Mutating a minibinder against an Enterococcus HAD hydrolase

The target is a family IA HAD hydrolase from Enterococcus: MKCAIFDMDGTLINSEKKYFACWQNLMQHEGYDLTTDFYRTVLGSPINEIKPLFLKEYGSAFPFDALLEQVLQVRENYVNNAHFELNCGTAEFLQACRQAEITCGLATSSSQTEAQLILEALDIWDYFDFTAFGSEVLKGKPDPEIFHLAAARSGHPKSDIIVFEDSTNGVLSASAAGLKVYHLNDFIPIAEEIEILPLASYQDFTEIMTACQNHPALLTTI

The starting binder has 64 residues: RRRRFRFDDDELEEYLIKLLKIFKKYFGKDRARRYLESYREYLRRNGYFSDDEYYYFRRLLGYL

Structure prediction before any mutation:
Amino acid sequence: MKCAIFDMDGTLINSEKKYFACWQNLMQHEGYDLTTDFYRTVLGSPINEIKPLFLKEYGSAFPFDALLEQVLQVRENYVNNAHFELNCGTAEFLQACRQAEITCGLATSSSQTEAQLILEALDIWDYFDFTAFGSEVLKGKPDPEIFHLAAARSGHPKSDIIVFEDSTNGVLSASAAGLKVYHLNDFIPIAEEIEILPLASYQDFTEIMTACQNHPALLTTI
Amino acid sequence: RRRRFRFDDDELEEYLIKLLKIFKKYFGKDRARRYLESYREYLRRNGYFSDDEYYYFRRLLGYL
Repeated sequence: MKCAIFDMDGTLINSEKKYFACWQNLMQHEGYDLTTDFYRTVLGSPINEIKPLFLKEYGSAFPFDALLEQVLQVRENYVNNAHFELNCGTAEFLQACRQAEITCGLATSSSQTEAQLILEALDIWDYFDFTAFGSEVLKGKPDPEIFHLAAARSGHPKSDIIVFEDSTNGVLSASAAGLKVYHLNDFIPIAEEIEILPLASYQDFTEIMTACQNHPALLTTI
Repeated sequence: RRRRFRFDDDELEEYLIKLLKIFKKYFGKDRARRYLESYREYLRRNGYFSDDEYYYFRRLLGYL
């Protein structure tokens, strides 16, 4: 590997667990049960593309727009108050990439404004040599557009790139872009049928470093 | 756990058929053909396929 492209939500930070809890609580108050099986189908996609999936699952009477307004207010509060935490081993892995002279990029469904605020508050923004944001593409994940954009900005051939992703839609997106994928388990597993797509699956970045014997130079051999 | 990317002939055919079904399901027929070619091409460049396996995979794309 000479270039690493990271998803943000559920990969670098624990945001997807917090957003699920937010949706689940708000939906419970309206008499709807949010399941992890359903949430897997929306995970990793832009928040402006998920309405049809909710209406299909919960029916045309589902109060999506009203609930989304409340979710966006909670999300804004989380972003503005630095409410997220790094996933295990994230900072150490980015430091190891820097020591090994691996180019690091960000490819997130989030806007530039939100991503920059979150990652600056977590002291990891400066690790990313290039970025691709959800606002820069016409179609969100699982469409490959965002990873095509990130790969083009990397200055690396696709053969030198690994994508790090946690979601079904993210793994599909990177795979459809023709990129190698390392899957990082978050609280919602990827769909069983797509488990053949990632080249590797780990619980966190600490496990990847352990597989590299805690030697940053061995990251170049993956 | 790191996935081992090594196949015998029967495992390769099974793997390619699974890829075809996944990409057709999630992207539909027309996009699946284009995206599968991108996915397969990176596998070849990284030494995961021989030229004979590449020819076989293109025949499977003809069933989309």

The site combines hydrophobic target residues, including L172, A176, I194, I196, L197 and L199, with charged ones such as D143, K180 and E193. The binder's first helix lies against target I194 and I196, its second runs past target D143, A176 and K180, and its N-terminal loop makes backbone hydrogen bonds with target L199 and S201.

All structures and binding effects described here are predictions, not measurements. Each candidate is made from the best design so far, the incumbent, and compared with it.

The first candidate combines R2K and R31A. Binder R2, in the N-terminal loop, grazes target L199 and A200, while R31, in the second helix, forms a salt bridge with target D143 near the like-charged target K139. The result is a large predicted loss, and the binder can no longer be placed reliably. Removing the salt bridge seems a likelier cause than exchanging one positive residue for another, but the two mutations are not tested separately.

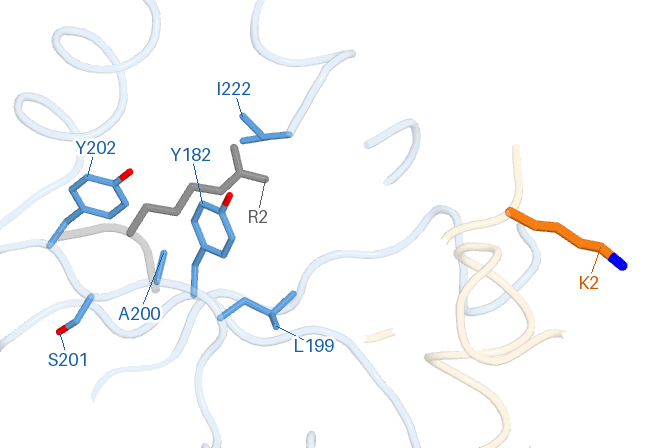
R2K is overlaid on the incumbent's pose, with the old side chain gray, the new one orange, and target residues including L199, A200 and S201 blue. These views use one predicted model apiece and draw its polar contacts as dashes; the discussion ignores those that don't recur across predictions.

K29R changes a second-helix residue that has no stable contact with the target. Predicted binding is essentially unchanged, so the incumbent stays. Arginine finds no partner either, and keeping the same charge away from the interface probably gives the target little to distinguish.

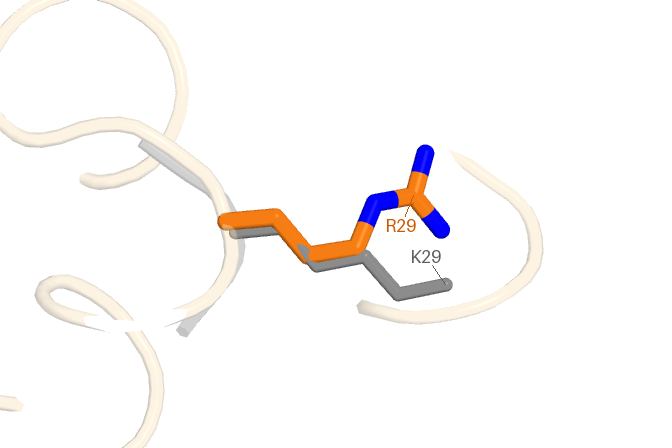
K29R is shown with no target residue close enough to draw.

Next come K25S and Y39A together. In the first helix, binder K25 rests against target E193 and forms a salt bridge with it. In the second, Y39 lies on target S175 and L197 and hydrogen-bonds to the L197 backbone. This candidate underperforms in silico. Serine makes no lasting contact, and alanine only brushes target S175 and G178. Binder R3 also loses contacts with target I196 and L199, and binder Y26 its packing against target E193. Either shortened side chain could account for the loss.

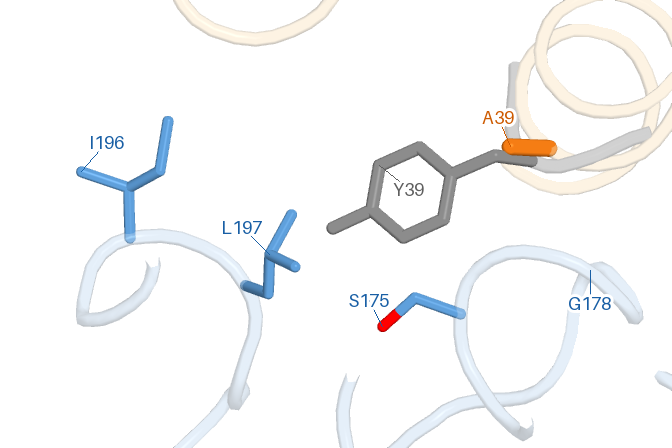
Y39A is shown with target S175, G178, I196 and L197.

E37H replaces a second-helix glutamate that does not engage the target. The mutation is predicted to be harmless but brings no gain, and it is not kept. Histidine also stays clear of the target, suggesting that the negative charge here matters little.

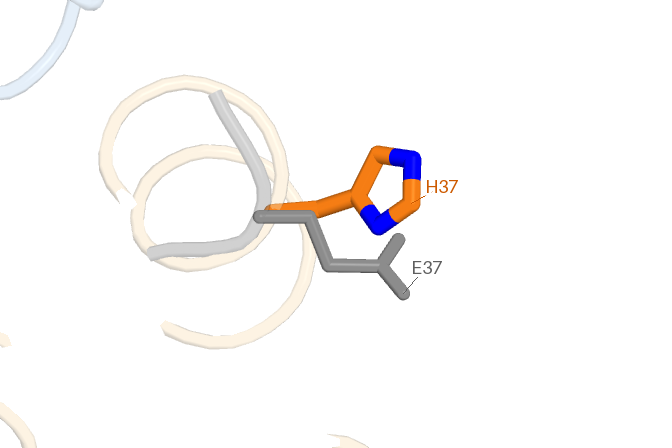
E37H is shown with no target residue in drawing range.

L19P alters a first-helix leucine that sits against target I196. It is predicted to weaken binding greatly, and no dependable pose emerges. Proline lacks the backbone NH needed for a helical hydrogen bond, so it probably distorts the helix as well as removing the leucine's hydrophobic contact.

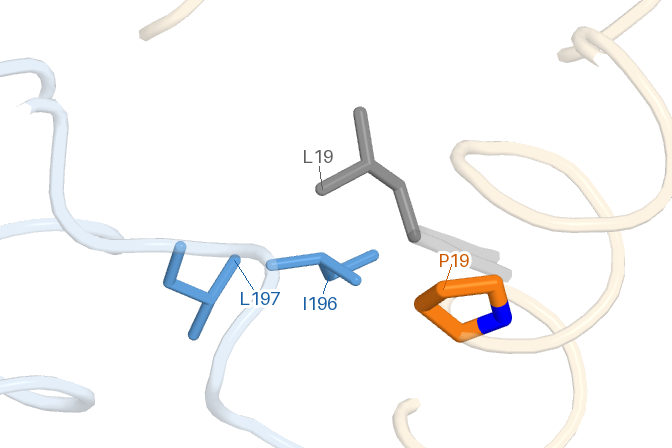
L19P is overlaid on the incumbent's pose beside target I196 and L197.

Y42F and Y48F each remove a hydroxyl from the binder. Y42, in the second helix, covers target G178, L179 and K180, while Y48, in a loop, just reaches target L199. The pair yields a predicted gain, and this candidate becomes the incumbent. F42 keeps the tyrosine's contacts and adds target L199, whereas F48 has no consistent contact in this model. Less polar rings may suit the surroundings of that leucine, but neither mutation can be credited alone.

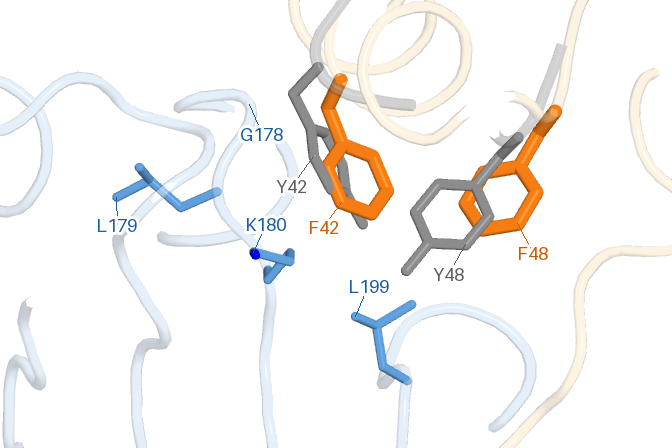
Y42F and Y48F are shown with target G178, L179, K180 and L199.

I22Y changes a first-helix isoleucine nestled against target I194 and I196. The candidate underperforms badly in silico. With no trustworthy pose, its contacts are unknown, but a long aromatic side chain with a polar tip may not fit the hydrophobic space that isoleucine occupies.

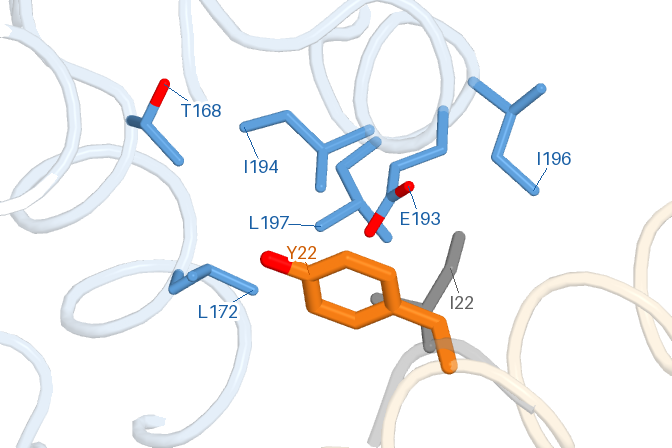
I22Y is overlaid on the incumbent's pose among target residues including L172, I194 and I196.

L12M is also in the first helix, at a position without a regular target partner. Its predicted effect is neutral, and leucine is retained. Methionine likewise stays off the target, which probably explains the indifference. A new contact between binder R3 and target E195 brings no evident benefit.

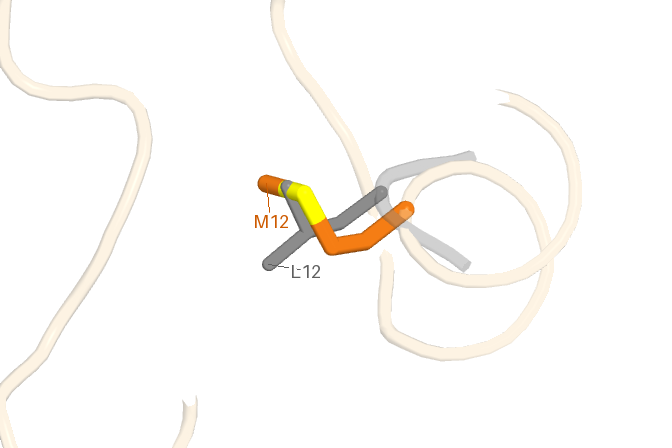
L12M is shown without target residues, as none is near enough.

I22K returns to the binder isoleucine that meets target I194 and I196. This mutation is predicted to be very harmful, leaving the binder's placement uncertain. Burying a charge among hydrophobic residues is costly. Taken with the tyrosine result, this suggests that the position needs a compact, nonpolar side chain.

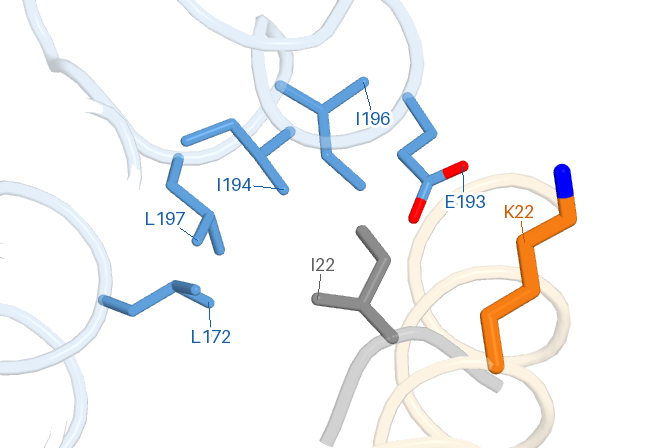
I22K is overlaid on the incumbent's pose near target L172, E193, I194, I196 and L197.

S38T adds a methyl group to a second-helix serine that skims target A176, A177 and G178. It outperforms the incumbent in silico and is carried forward. Threonine keeps those light contacts and just reaches target K158, against which binder R45 now settles. Meanwhile, binder K18 leaves target I196, F23 leaves target S175, and Y39 loses its hydrogen bond to target L197. A small shift in seating may be responsible, though these mixed changes do not clearly explain the gain.

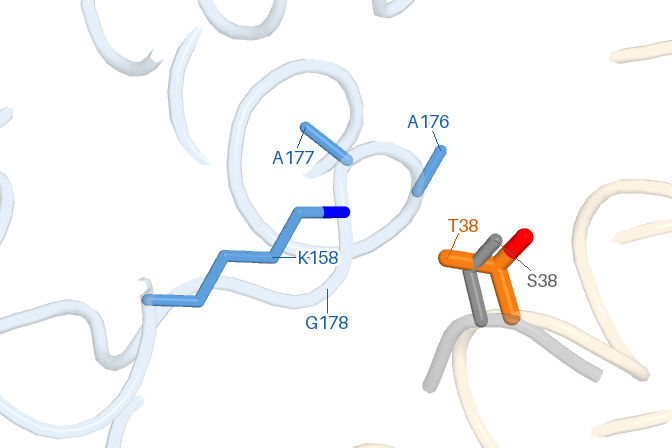
S38T is shown with target K158, A176, A177 and G178.

R1S changes the binder's first residue, whose backbone hydrogen-bonds to that of target S201. A predicted loss follows, so arginine stays. Serine preserves the backbone bond, while binder K18 regains target I196 and binder R45 parts from target K158. That separation or the reduced positive charge might matter, but the local contacts offer no explanation.

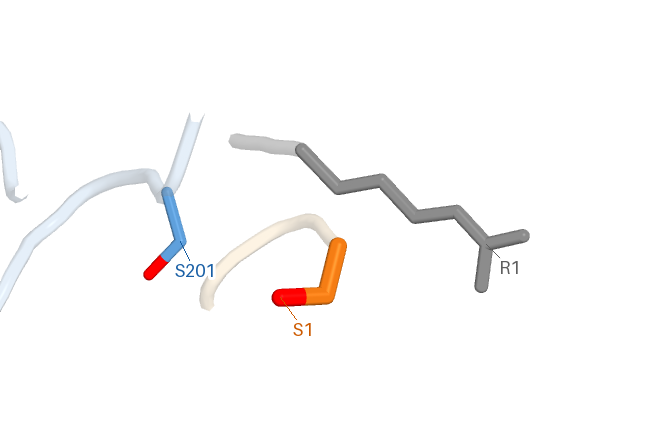
R1S is shown beside target S201.

I22M and F23H alter neighbors in the first helix, where I22 touches target I194 and I196 and F23 rests on target A176. Together they are predicted to weaken binding sharply, and the complex has no reliable arrangement. Flexible methionine may fill the space less well than isoleucine, and histidine brings polarity to a nonpolar contact. Either or both could be at fault.

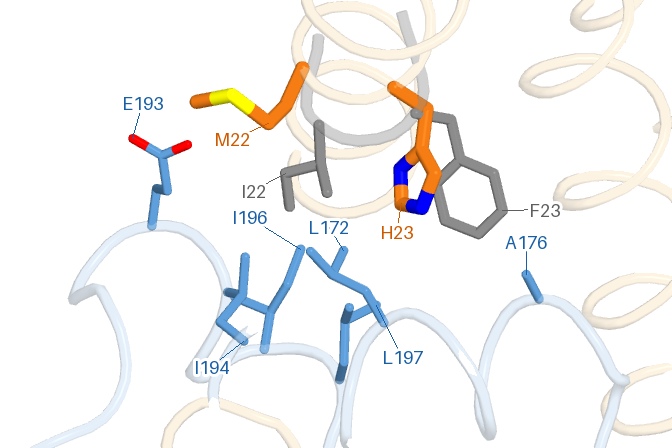
I22M and F23H are overlaid on the incumbent's pose with target residues including A176, I194 and I196.

R40A shortens a second-helix arginine that has no persistent target contact. It is predicted to be helpful and joins the incumbent. Alanine does not engage the target either, although binder K18 returns to target I196. Alanine's preference for helices or the removal of a positive charge could act indirectly, but the contacts leave the cause open.

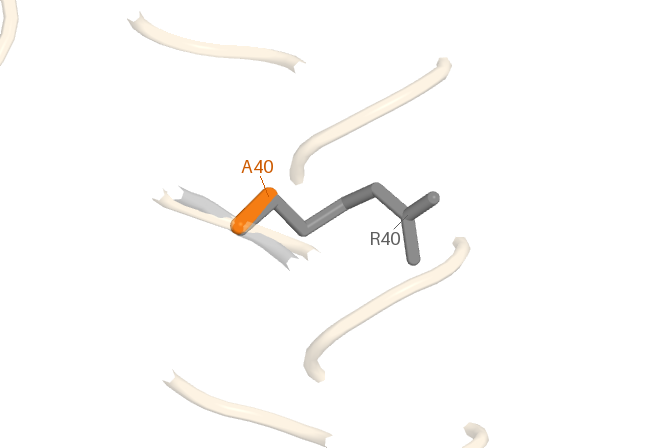
R40A is shown with no target residue near enough to include.

F42G removes the second-helix ring that now lies over target G178, L179 and K180. The candidate performs about as well as the incumbent in silico and is not adopted. Glycine only grazes target G178. Binder T38 closes onto target A177 and R45 sits near the like-charged target K158, while binder Y15 and I22 lose contact with target I196 and I194, respectively. The ring appears dispensable, perhaps because the interface can adjust.

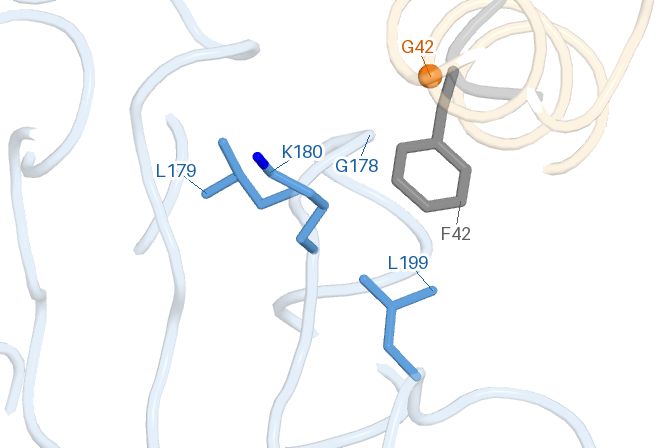
F42G is shown with target G178, L179, K180 and L199.

F42S puts a small polar residue in place of the same ring over target G178, L179 and K180. Predicted binding again holds level, and phenylalanine remains. Serine touches target G178 and hydrogen-bonds to its backbone, and binder Y39 recovers its bond to target L197. Binder R3 and F5 lose contact with target L199, as does Y15 with target I196. New bonds may offset lost packing, although the glycine result suggests more simply that little depends on this ring.

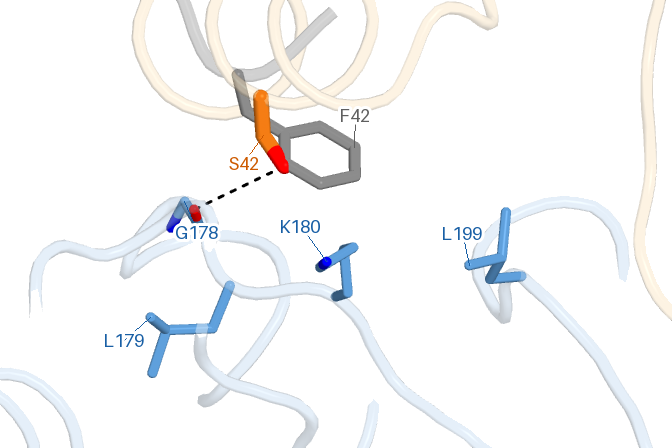
F42S is shown with target G178, L179, K180 and L199.

The best design overall carries S38T, R40A, Y42F and Y48F. It far outperforms the start in silico and has a confidently modelled interface. Its sequence is: RRRRFRFDDDELEEYLIKLLKIFKKYFGKDRARRYLETYAEFLRRNGFFSDDEYYYFRRLLGYL

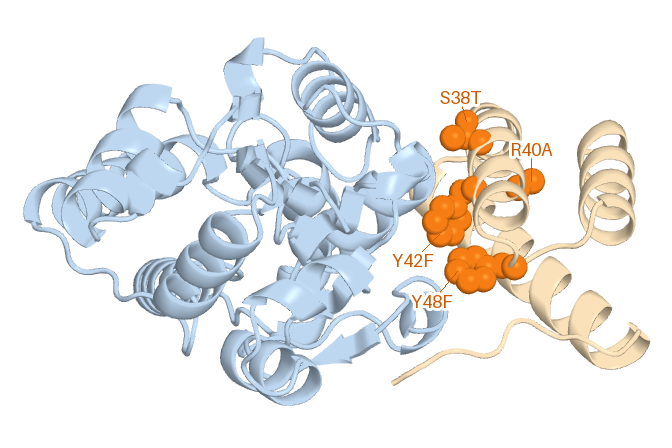
The final complex is shown with the target pale blue, the binder pale orange, and the side chains of S38T, R40A, Y42F and Y48F as orange spheres.

The predictions favor a binder whose first helix presents a hydrophobic face to this target. Binder Y15, L19 and I22 gather around target I196, while the rings of F23, Y26 and F27 cover the patch around target L172 and A176. Position 22 gives the clearest evidence on side-chain type, favoring isoleucine over a bulky aromatic or a positive charge. In the final model, binder Y39 also lies on target L197, and binder R3, F5 and F48 meet target L199.

Around that core, the models pair binder K25 and Y26 with target E193, and binder R31 and Y35 with target D143, giving these acids positive partners and hydrogen-bond donors. The support for keeping K25, R31 and Y39 comes only from paired mutations. Elsewhere on the binder, the predictions prefer arginine to serine at position 1, threonine to serine at 38, and alanine to arginine at 40, while position 42 accepts phenylalanine, glycine or serine. They argue against proline at 19, added polarity in the hydrophobic face, and trimming the side chains that reach the target's acidic residues.